User: The target is a DUF3108 domain-containing protein from Methanocella.

Target sequence: MLASGCVSGMQGSPYANATPGKKLYDLGNASQWAYAVNMSANETSSEWNMTVHNYAGSPRHMVIHTSGNGMDIIYDVWWNQTTYRVERMHANGSIGDYYQDHDVSPLQIQTLPDTGLNYYFVPFQPIRTVTARGPDGSMANLTVYAATDNQGFTVAYWIHPAVPVPAKILMSTRDFNITMMLTDYKQGPPLPPI

Starting nanobody, numbered sequentially: QVQLVESGGGLVQAGGSLRLSCAASERIYSNYLMGWFRQAPGKEREFVAAISWRGDLTDYADSVKGRFTISRDNNKNTISLQMNSLKPEDTAVYYCAAFFVFGGTYYDKYVHHWGQGTQVTVSS

Backbone model:
């Protein structure tokens, strides 16, 4: 039988068919933020940056700028604040020599990495507390929440009680790690709709 | 390490059909897509088709839509590509891939696991 951490959302795409679980952070408390992303797999590594501008509305609207590692793309993401699902996504920009300006397919939306935008993973468990220096230079206790599916895919969040988005996100298997480190944020309500 | 092994390539007349298969050496993680890319002589490797872990969502390159069908077996370790109405332009080495995509685009430089490839040749 499946272990207690193995649910339908964890056996498929981490973003598709997931039931919203415990709310670990509230996107209603942040207007913008940025992550440095590092991905390592099979002796290779890639790095890029993501910045997010978070707009009010129904559906909610985020503008994500992904840059580095041959990418310079703006994503518009419309998501439902009740279901926590992405309803539509549009990509405009380049990857290497390829330019794109199109809506992203449902399959690709399903495979989007968790950038701290949704609550799809259950059951998350607090697994430890760590003391770390935050962006403002002060020391704080962060709670690490993690869930691992029956095939060894782990998602972990480092949650600071005063920071409105995860300070760190890890997505990990035996074959690769994706680490997202918070590099900037602005606390406050979402930006006025554009 | 996950290893991907393709089979089913060969020579076929235009208008004919082939079925490619790809088996993974161990269970593929639920967060990976599986799919097919191809490379014609002198051209860059291009996306052909992808399928979700559950098998319920698929995506195709425009050039093969309606002619190719990707499928996944119940044990999730094998995918297949049914290729119908083949054209000489479909001649290429076909590569099985397992990948985790961040860019919203099926870009071959972000594929994490490649098979060794299988040749498909379509004669006119």

Expert: All structures and binding outcomes here are computational predictions, and none has been measured.

User: Would one expect D56G+L57F+G103L+Y110G to bind less well than the starting design?

Expert: Yes, far weaker binding is predicted. In the starting binder, Leu57 rests on target Pro106, Leu107 and Gln110, the Gly103 backbone hydrogen-bonds to target Tyr75, and Tyr110 touches target Asn69 and Ile95. The mutant has no reliable pose, so no single change can be blamed. The start remains the incumbent.

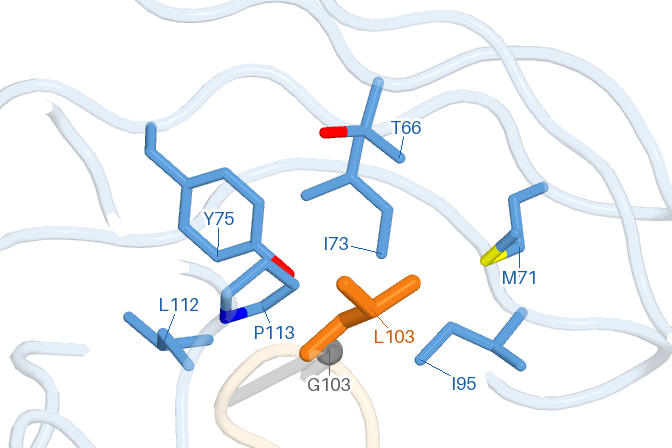
G103L near target Met71, Tyr75 and Ile95, with the old side chain gray, the new one orange and target residues blue. Dashes in these pictures mark polar contacts in a single prediction; the text follows the consensus of the predictions, so the two can differ.

User: After W53Q+F100N+F102V+Y110L, how well does it bind?

Expert: Probably about as well as before. The binder shifts, losing the contacts of Trp53, Phe100 and Phe102 with target Gln11, Phe176 and Trp48 respectively, while Leu110 still reaches target Ile95. New hydrogen bonds, from binder Asn31 to target Asp175 and binder Thr105 to target Tyr98, may compensate. The incumbent stays.

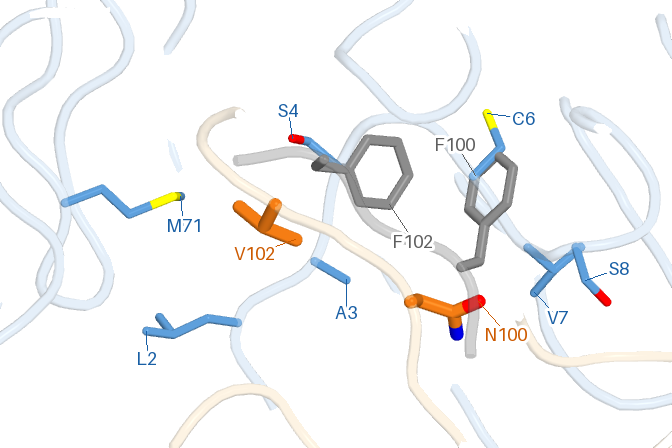
F102V and F100N, with target Leu2, Ser4 and Met71.

User: Is W53R+H112Y worth it?

Expert: Probably, yes: a gain in binding is predicted. Binder Trp53 lay against target Gln11 and Gly12, whereas Arg53 hydrogen-bonds to Gln151. Binder His112 only grazed target Met39 and Ala41, and the larger Tyr112 ring settles against both. The new polar contact, the fuller packing or both could be responsible. This mutant becomes the incumbent.

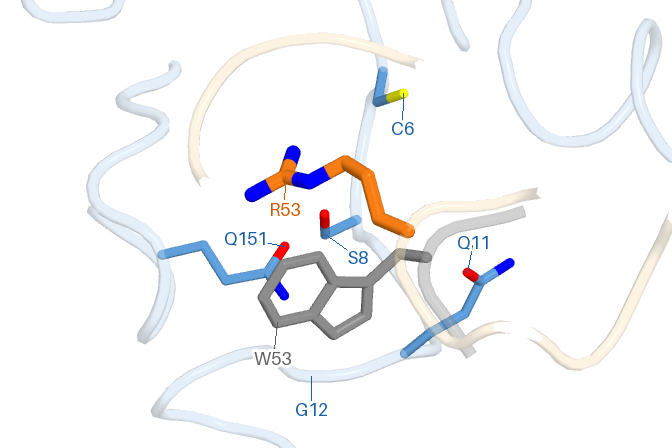
W53R, with target Gln11, Gly12 and Gln151.

User: Does S30I+Y32Q undermine what the incumbent does well?

Expert: Yes, binding is predicted to weaken. Binder Ile30 finds target Phe153, but Gln32 gives up the tyrosine's packing on target Asp175. The pose moves, and binder Arg27 loses its salt bridge to that same aspartate. The new contacts apparently don't repay those losses, and neither change is kept.

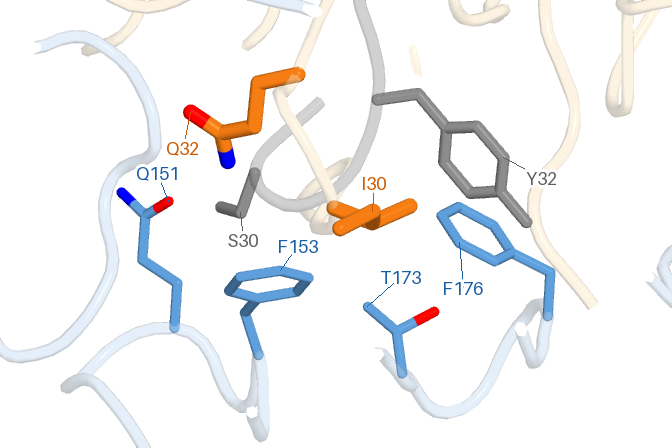
S30I and Y32Q near target Gln151, Phe153 and Phe176, with the old binder laid onto the new pose.

User: How does binding shift, if at all, with Y32R+R53K?

Expert: It shifts downward in the prediction. Binder position 32 leaves target Asp175 for Phe153, and Lys53 loses the arginine's hydrogen bond to target Gln151, so positive charge alone seems insufficient there. In the altered pose, binder Phe100, Phe102 and Tyr112 all leave target Met39. The incumbent holds.

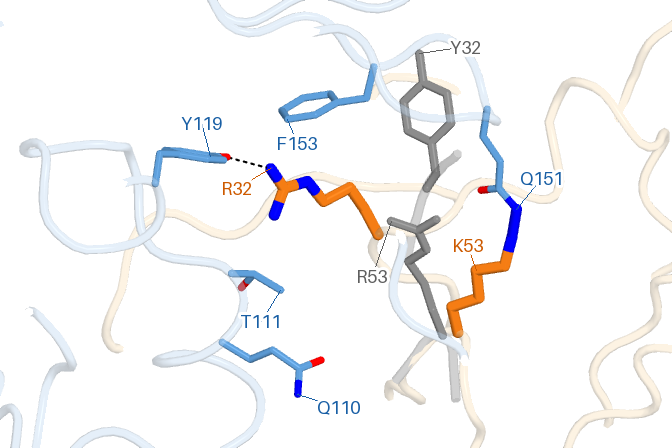
Y32R and R53K near target Gln151 and Phe153, with the old binder laid onto the new pose.

User: Would you expect S30T+V101F+F102L+G103F to help it engage the target?

Expert: Yes, it should help. The pose shifts, and binder position 101, formerly a valine against target Gln108, now sets a ring among Met39, Leu112, Met171 and Ile178. Binder Phe103 keeps the backbone bond to target Tyr75 and adds packing on Trp48, Met71, Ile95 and Pro113. Binder Leu102 and Phe103 both form backbone hydrogen bonds with target Thr111, while Thr30 only brushes target Gln151, as serine did.

Burying two rings in a hydrophobic patch while satisfying the loop's backbone is a plausible explanation, though no change is isolated. All four join the incumbent.

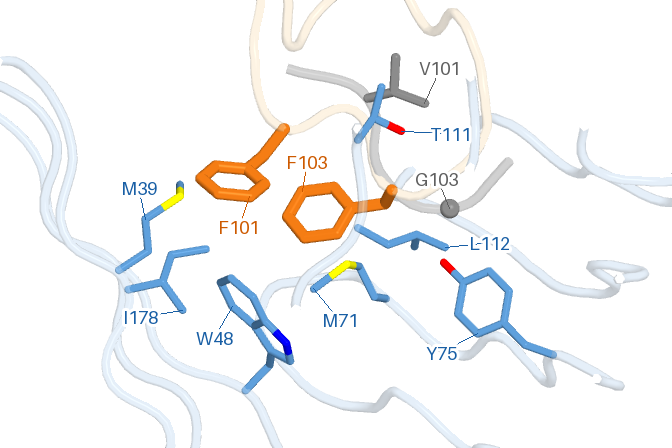
G103F and V101F, with target Met39, Trp48, Met71, Tyr75, Thr111, Leu112 and Ile178.

User: Is weaker binding expected from F101V+Y112H?

Expert: Yes, much weaker binding is predicted. Both changes restore starting residues. Binder Val101 withdraws from the hydrophobic patch to target Gln108, and His112 lacks the tyrosine's contact with target Phe176. Binder Leu102 and Phe103 also lose their bonds to target Thr111, suggesting that side-chain packing holds the loop's backbone in place. The incumbent stays.

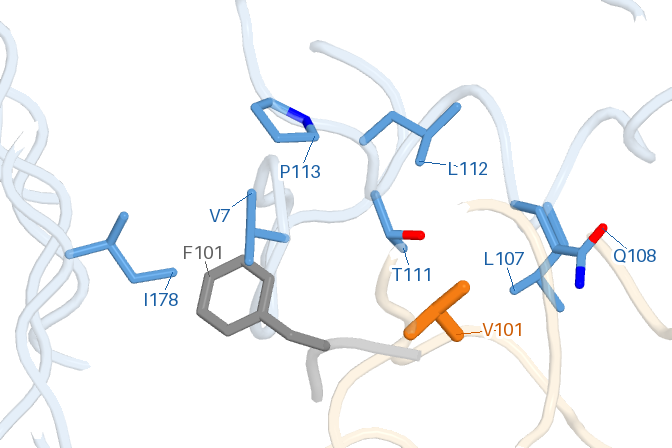
F101V, with target Gln108, Thr111, Leu112 and Ile178.

User: How well does it bind after D59A+F101N+G104L+Y107R?

Expert: Probably far less well. Binder Asn101 swaps hydrophobic burial for hydrogen bonds to target Gln108 and Thr111, Ala59 loses the bond to target Ser105, and Arg107 keeps target Tyr98 but not Ile95. Binder Leu104 packs widely, but the pose moves and Arg53 loses its links to target Asp149 and Gln151. The new contacts seem a poor trade, so nothing carries forward.

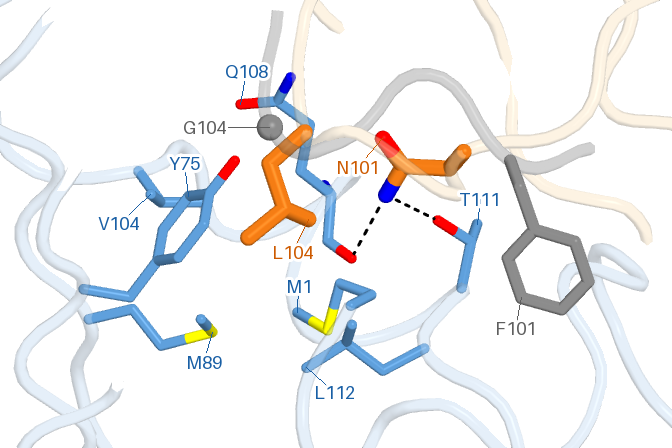
F101N and G104L near target Tyr75, Gln108 and Thr111, with the old binder laid onto the new pose.

User: Is there anything to gain from R53F+Y107F?

Expert: Probably not; binding is predicted to fall. In the incumbent, Arg53 forms a salt bridge with target Asp149 and a hydrogen bond with Gln151. Phenylalanine can make neither and lies on target Ser4 and Gly5. Binder Phe107 preserves the packing on target Ile95 and Tyr98, making position 53 the likelier cause, although binder Thr105 also loses its bond to Tyr98. The incumbent is unchanged.

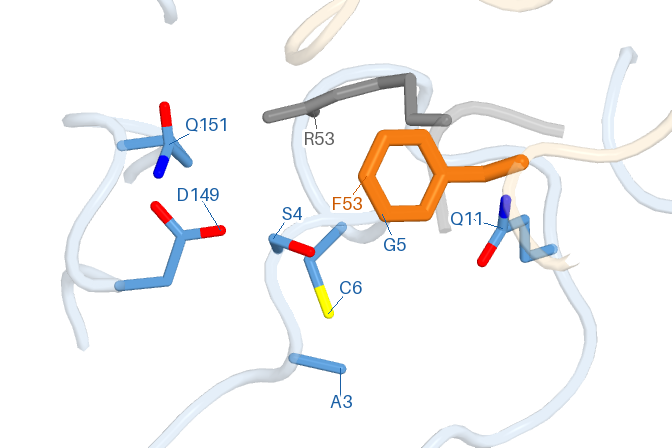
R53F, with target Ser4, Gly5, Asp149 and Gln151.

User: Does Y32F+D59A undermine the incumbent?

Expert: Yes, severely, according to the prediction. Binder Tyr32 hydrogen-bonds to target Asp175, and binder Asp59 to target Ser105. The changes strip the side-chain groups suited to those bonds, and no dependable pose emerges. One or both bonds may help position the binder. The mutant is set aside.

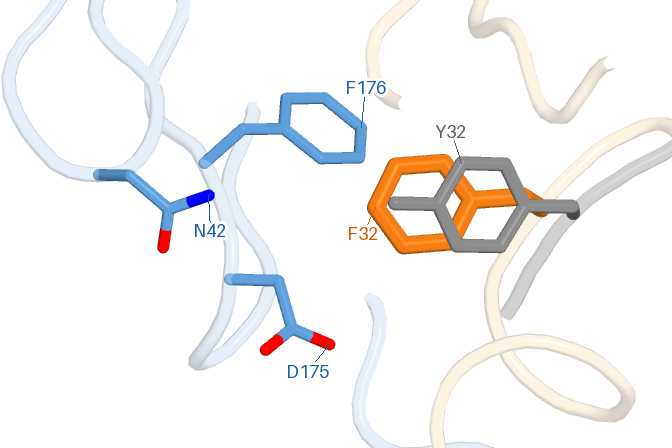
Y32F, with target Asn42, Asp175 and Phe176.

User: Which way does binding move with T30S+L33P+R54S+F101P?

Expert: Sharply downward, as modelled. Binder Pro33 loses the leucine's contact with target Leu107, and Pro101 reaches only target Phe176 in a shifted pose. Proline also restricts the backbone and cannot donate a backbone hydrogen bond, which may distort these loops. Binder positions 30 and 54 had little contact to lose. The incumbent stands.

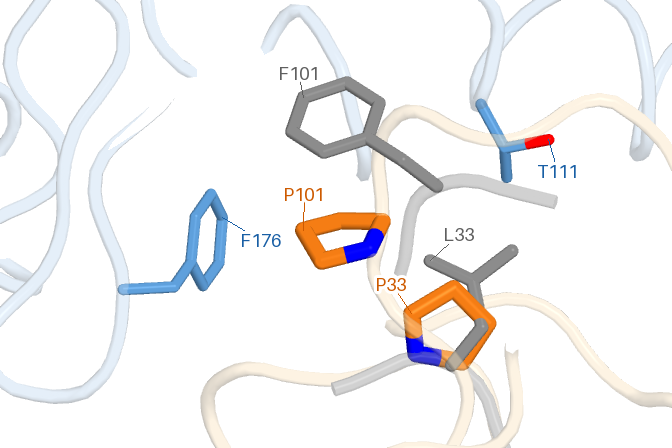
F101P and L33P near target Thr111 and Phe176, with the old binder laid onto the new pose.

User: Should R54N+F103M+Y106L+Y110M help engagement?

Expert: No, it is expected to hinder it greatly. Binder Met103 retains target Tyr75 and Pro113 but loses Trp48, Met71, Ile95 and the Thr111 bond, so a flexible chain may be a poor substitute for the ring. As the pose shifts, binder Leu106 hardly reaches target Gln108, and Met110 moves from target Ile95 to Trp48. None of these changes is kept.

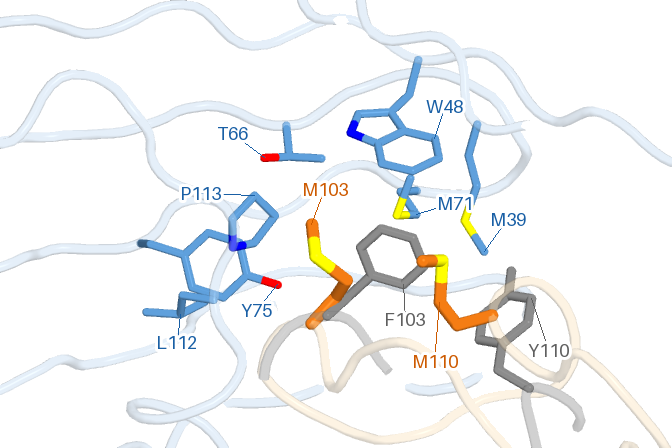
F103M and Y110M, with target Trp48, Met71, Tyr75 and Pro113.

User: Would R53T+R54E+G104S+T105Y be expected to bind less well?

Expert: Yes, far weaker binding is predicted. Binder Thr53 loses target Asp149 and Gln151, Ser104 exchanges backbone bonds to target His102 and Thr111 for a bond to Gln108, and Tyr105 leaves target Tyr98 and Gln100 for the helix around Leu107. Binder Phe101, though unchanged, comes away from target Met39 and Leu112, perhaps because its bulkier neighbours reposition the loop. The incumbent remains.

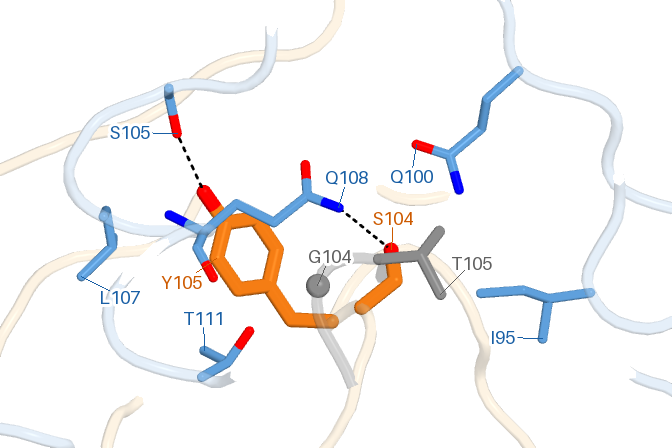
T105Y and G104S near target Ser105, Leu107 and Gln108, with the old binder laid onto the new pose.

User: And how well does it bind after L33R+Y106K?

Expert: Probably much less well. Binder Leu33 and Tyr106 rest on Leu107 and Gln108 of the target's short helix. Long, charged side chains may be costly to bury there, but without a credible pose that is conjecture. The incumbent stays.

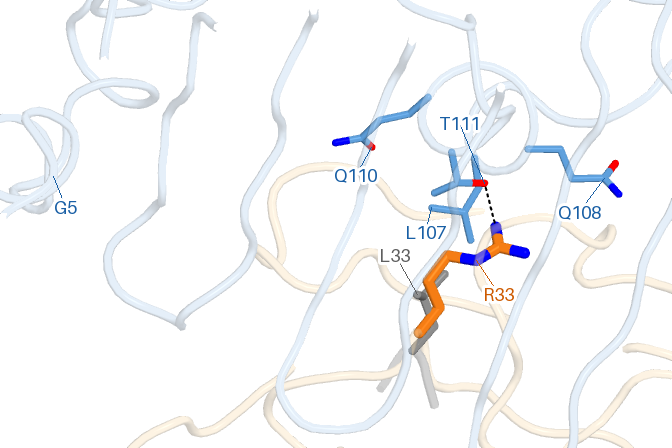
L33R, with target Leu107, Gln108 and Thr111.

User: Is L102F+Y106H worth making?

Expert: Probably not; a large drop in binding is predicted. Binder Phe102 still touches target Thr111, but the pose shifts and both positions 102 and 103 lose their backbone bonds to it. Binder His106 leaves target Gln108 for Tyr98. Either change could have unseated the loop, and neither is carried forward.

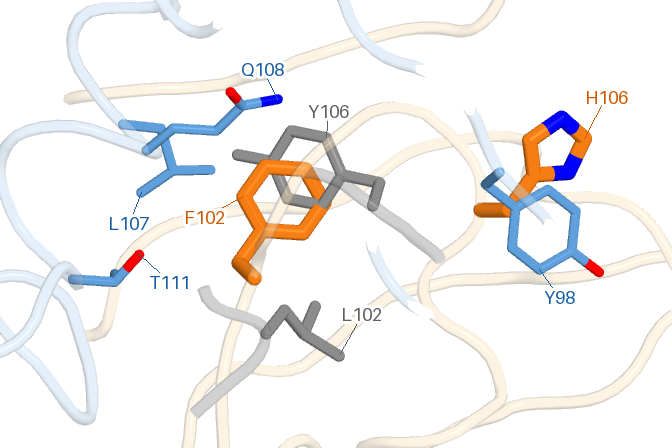
L102F and Y106H, with target Tyr98, Gln108 and Thr111.

User: Does A50L+R54N+F100M+F101W undercut the incumbent?

Expert: Yes, heavily in the prediction, with no trustworthy pose. Binder Ala50 already touches target Leu107 and Phe101 sits in the hydrophobic patch, so larger residues might crowd both sites. Methionine also removes the binder's Phe100 ring from target Phe153, Thr173 and Phe176. The causes can't be separated, and the incumbent holds.

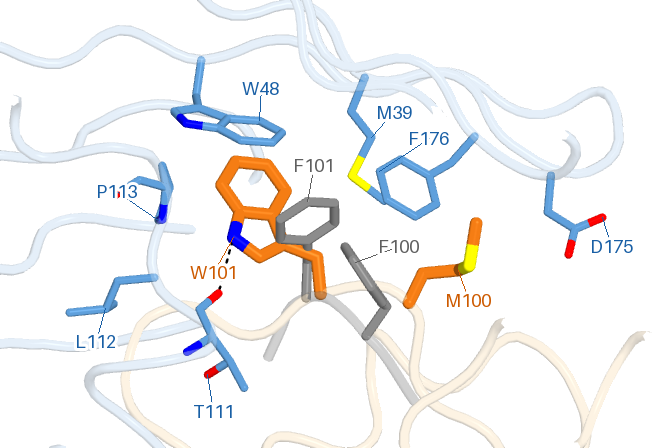
F101W and F100M, with target Met39, Leu112 and Phe176.

User: Does binding shift with R54L+Y110L?

Expert: It is predicted to shift upward. Binder Arg54 only grazed target Pro14, and Leu54 just brushes Asn150 and Gln151. Binder Leu110 lies on target Ile95, as the tyrosine did. These contacts don't explain the gain. The mutant becomes the incumbent.

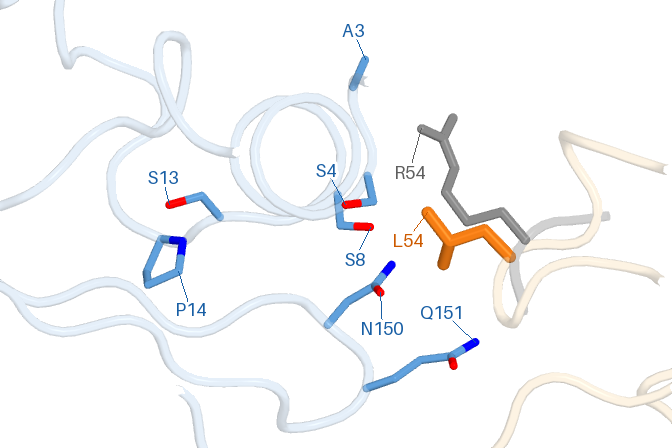
R54L, with target Pro14, Asn150 and Gln151.

User: Which design is best overall?

Expert: That last incumbent, which is predicted to bind far better than the start, with a confidently modelled interface. It carries S30T+W53R+R54L+V101F+F102L+G103F+Y110L+H112Y.

Final sequence: QVQLVESGGGLVQAGGSLRLSCAASERIYTNYLMGWFRQAPGKEREFVAAISRLGDLTDYADSVKGRFTISRDNNKNTISLQMNSLKPEDTAVYYCAAFFFLFGTYYDKLVYHWGQGTQVTVSS

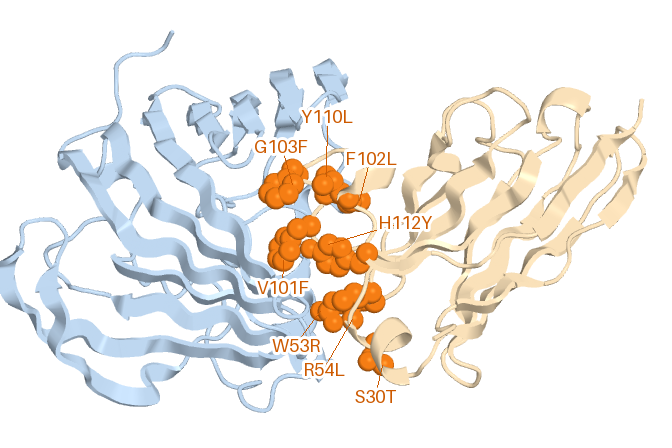
The final complex, with the target pale blue, the binder pale orange and side chains that differ from the start as orange spheres.

User: So what does this target want from a binder?

Expert: The predictions favor a CDR3 loop that covers its hydrophobic patch with rings. Binder Phe100 meets target Phe153 and Phe176, Phe101 meets Met39, Leu112 and Ile178, and Phe103 meets Trp48, Met71 and Ile95. Binder Leu102, Phe103 and Gly104 fasten the backbone to target Thr111.

Around that core, they favor matched polar partners: binder Arg53 with target Asp149, Tyr32 and Arg27 with Asp175, Glu26 with Arg174, Asp59 with Ser105, and Thr105 with Tyr98. The target's short helix is covered by binder Leu33, Leu57 and Tyr106, while binder Leu110 and Tyr112 pack on target Ile95 and Phe176.

On the binder, they argue against replacing Phe101 with anything smaller, polar or bulkier, enlarging Gly104, putting proline or charge at 33, and giving up Tyr32, Arg53 or Tyr106. Every mutant combines several changes, so these preferences for individual positions remain inferences.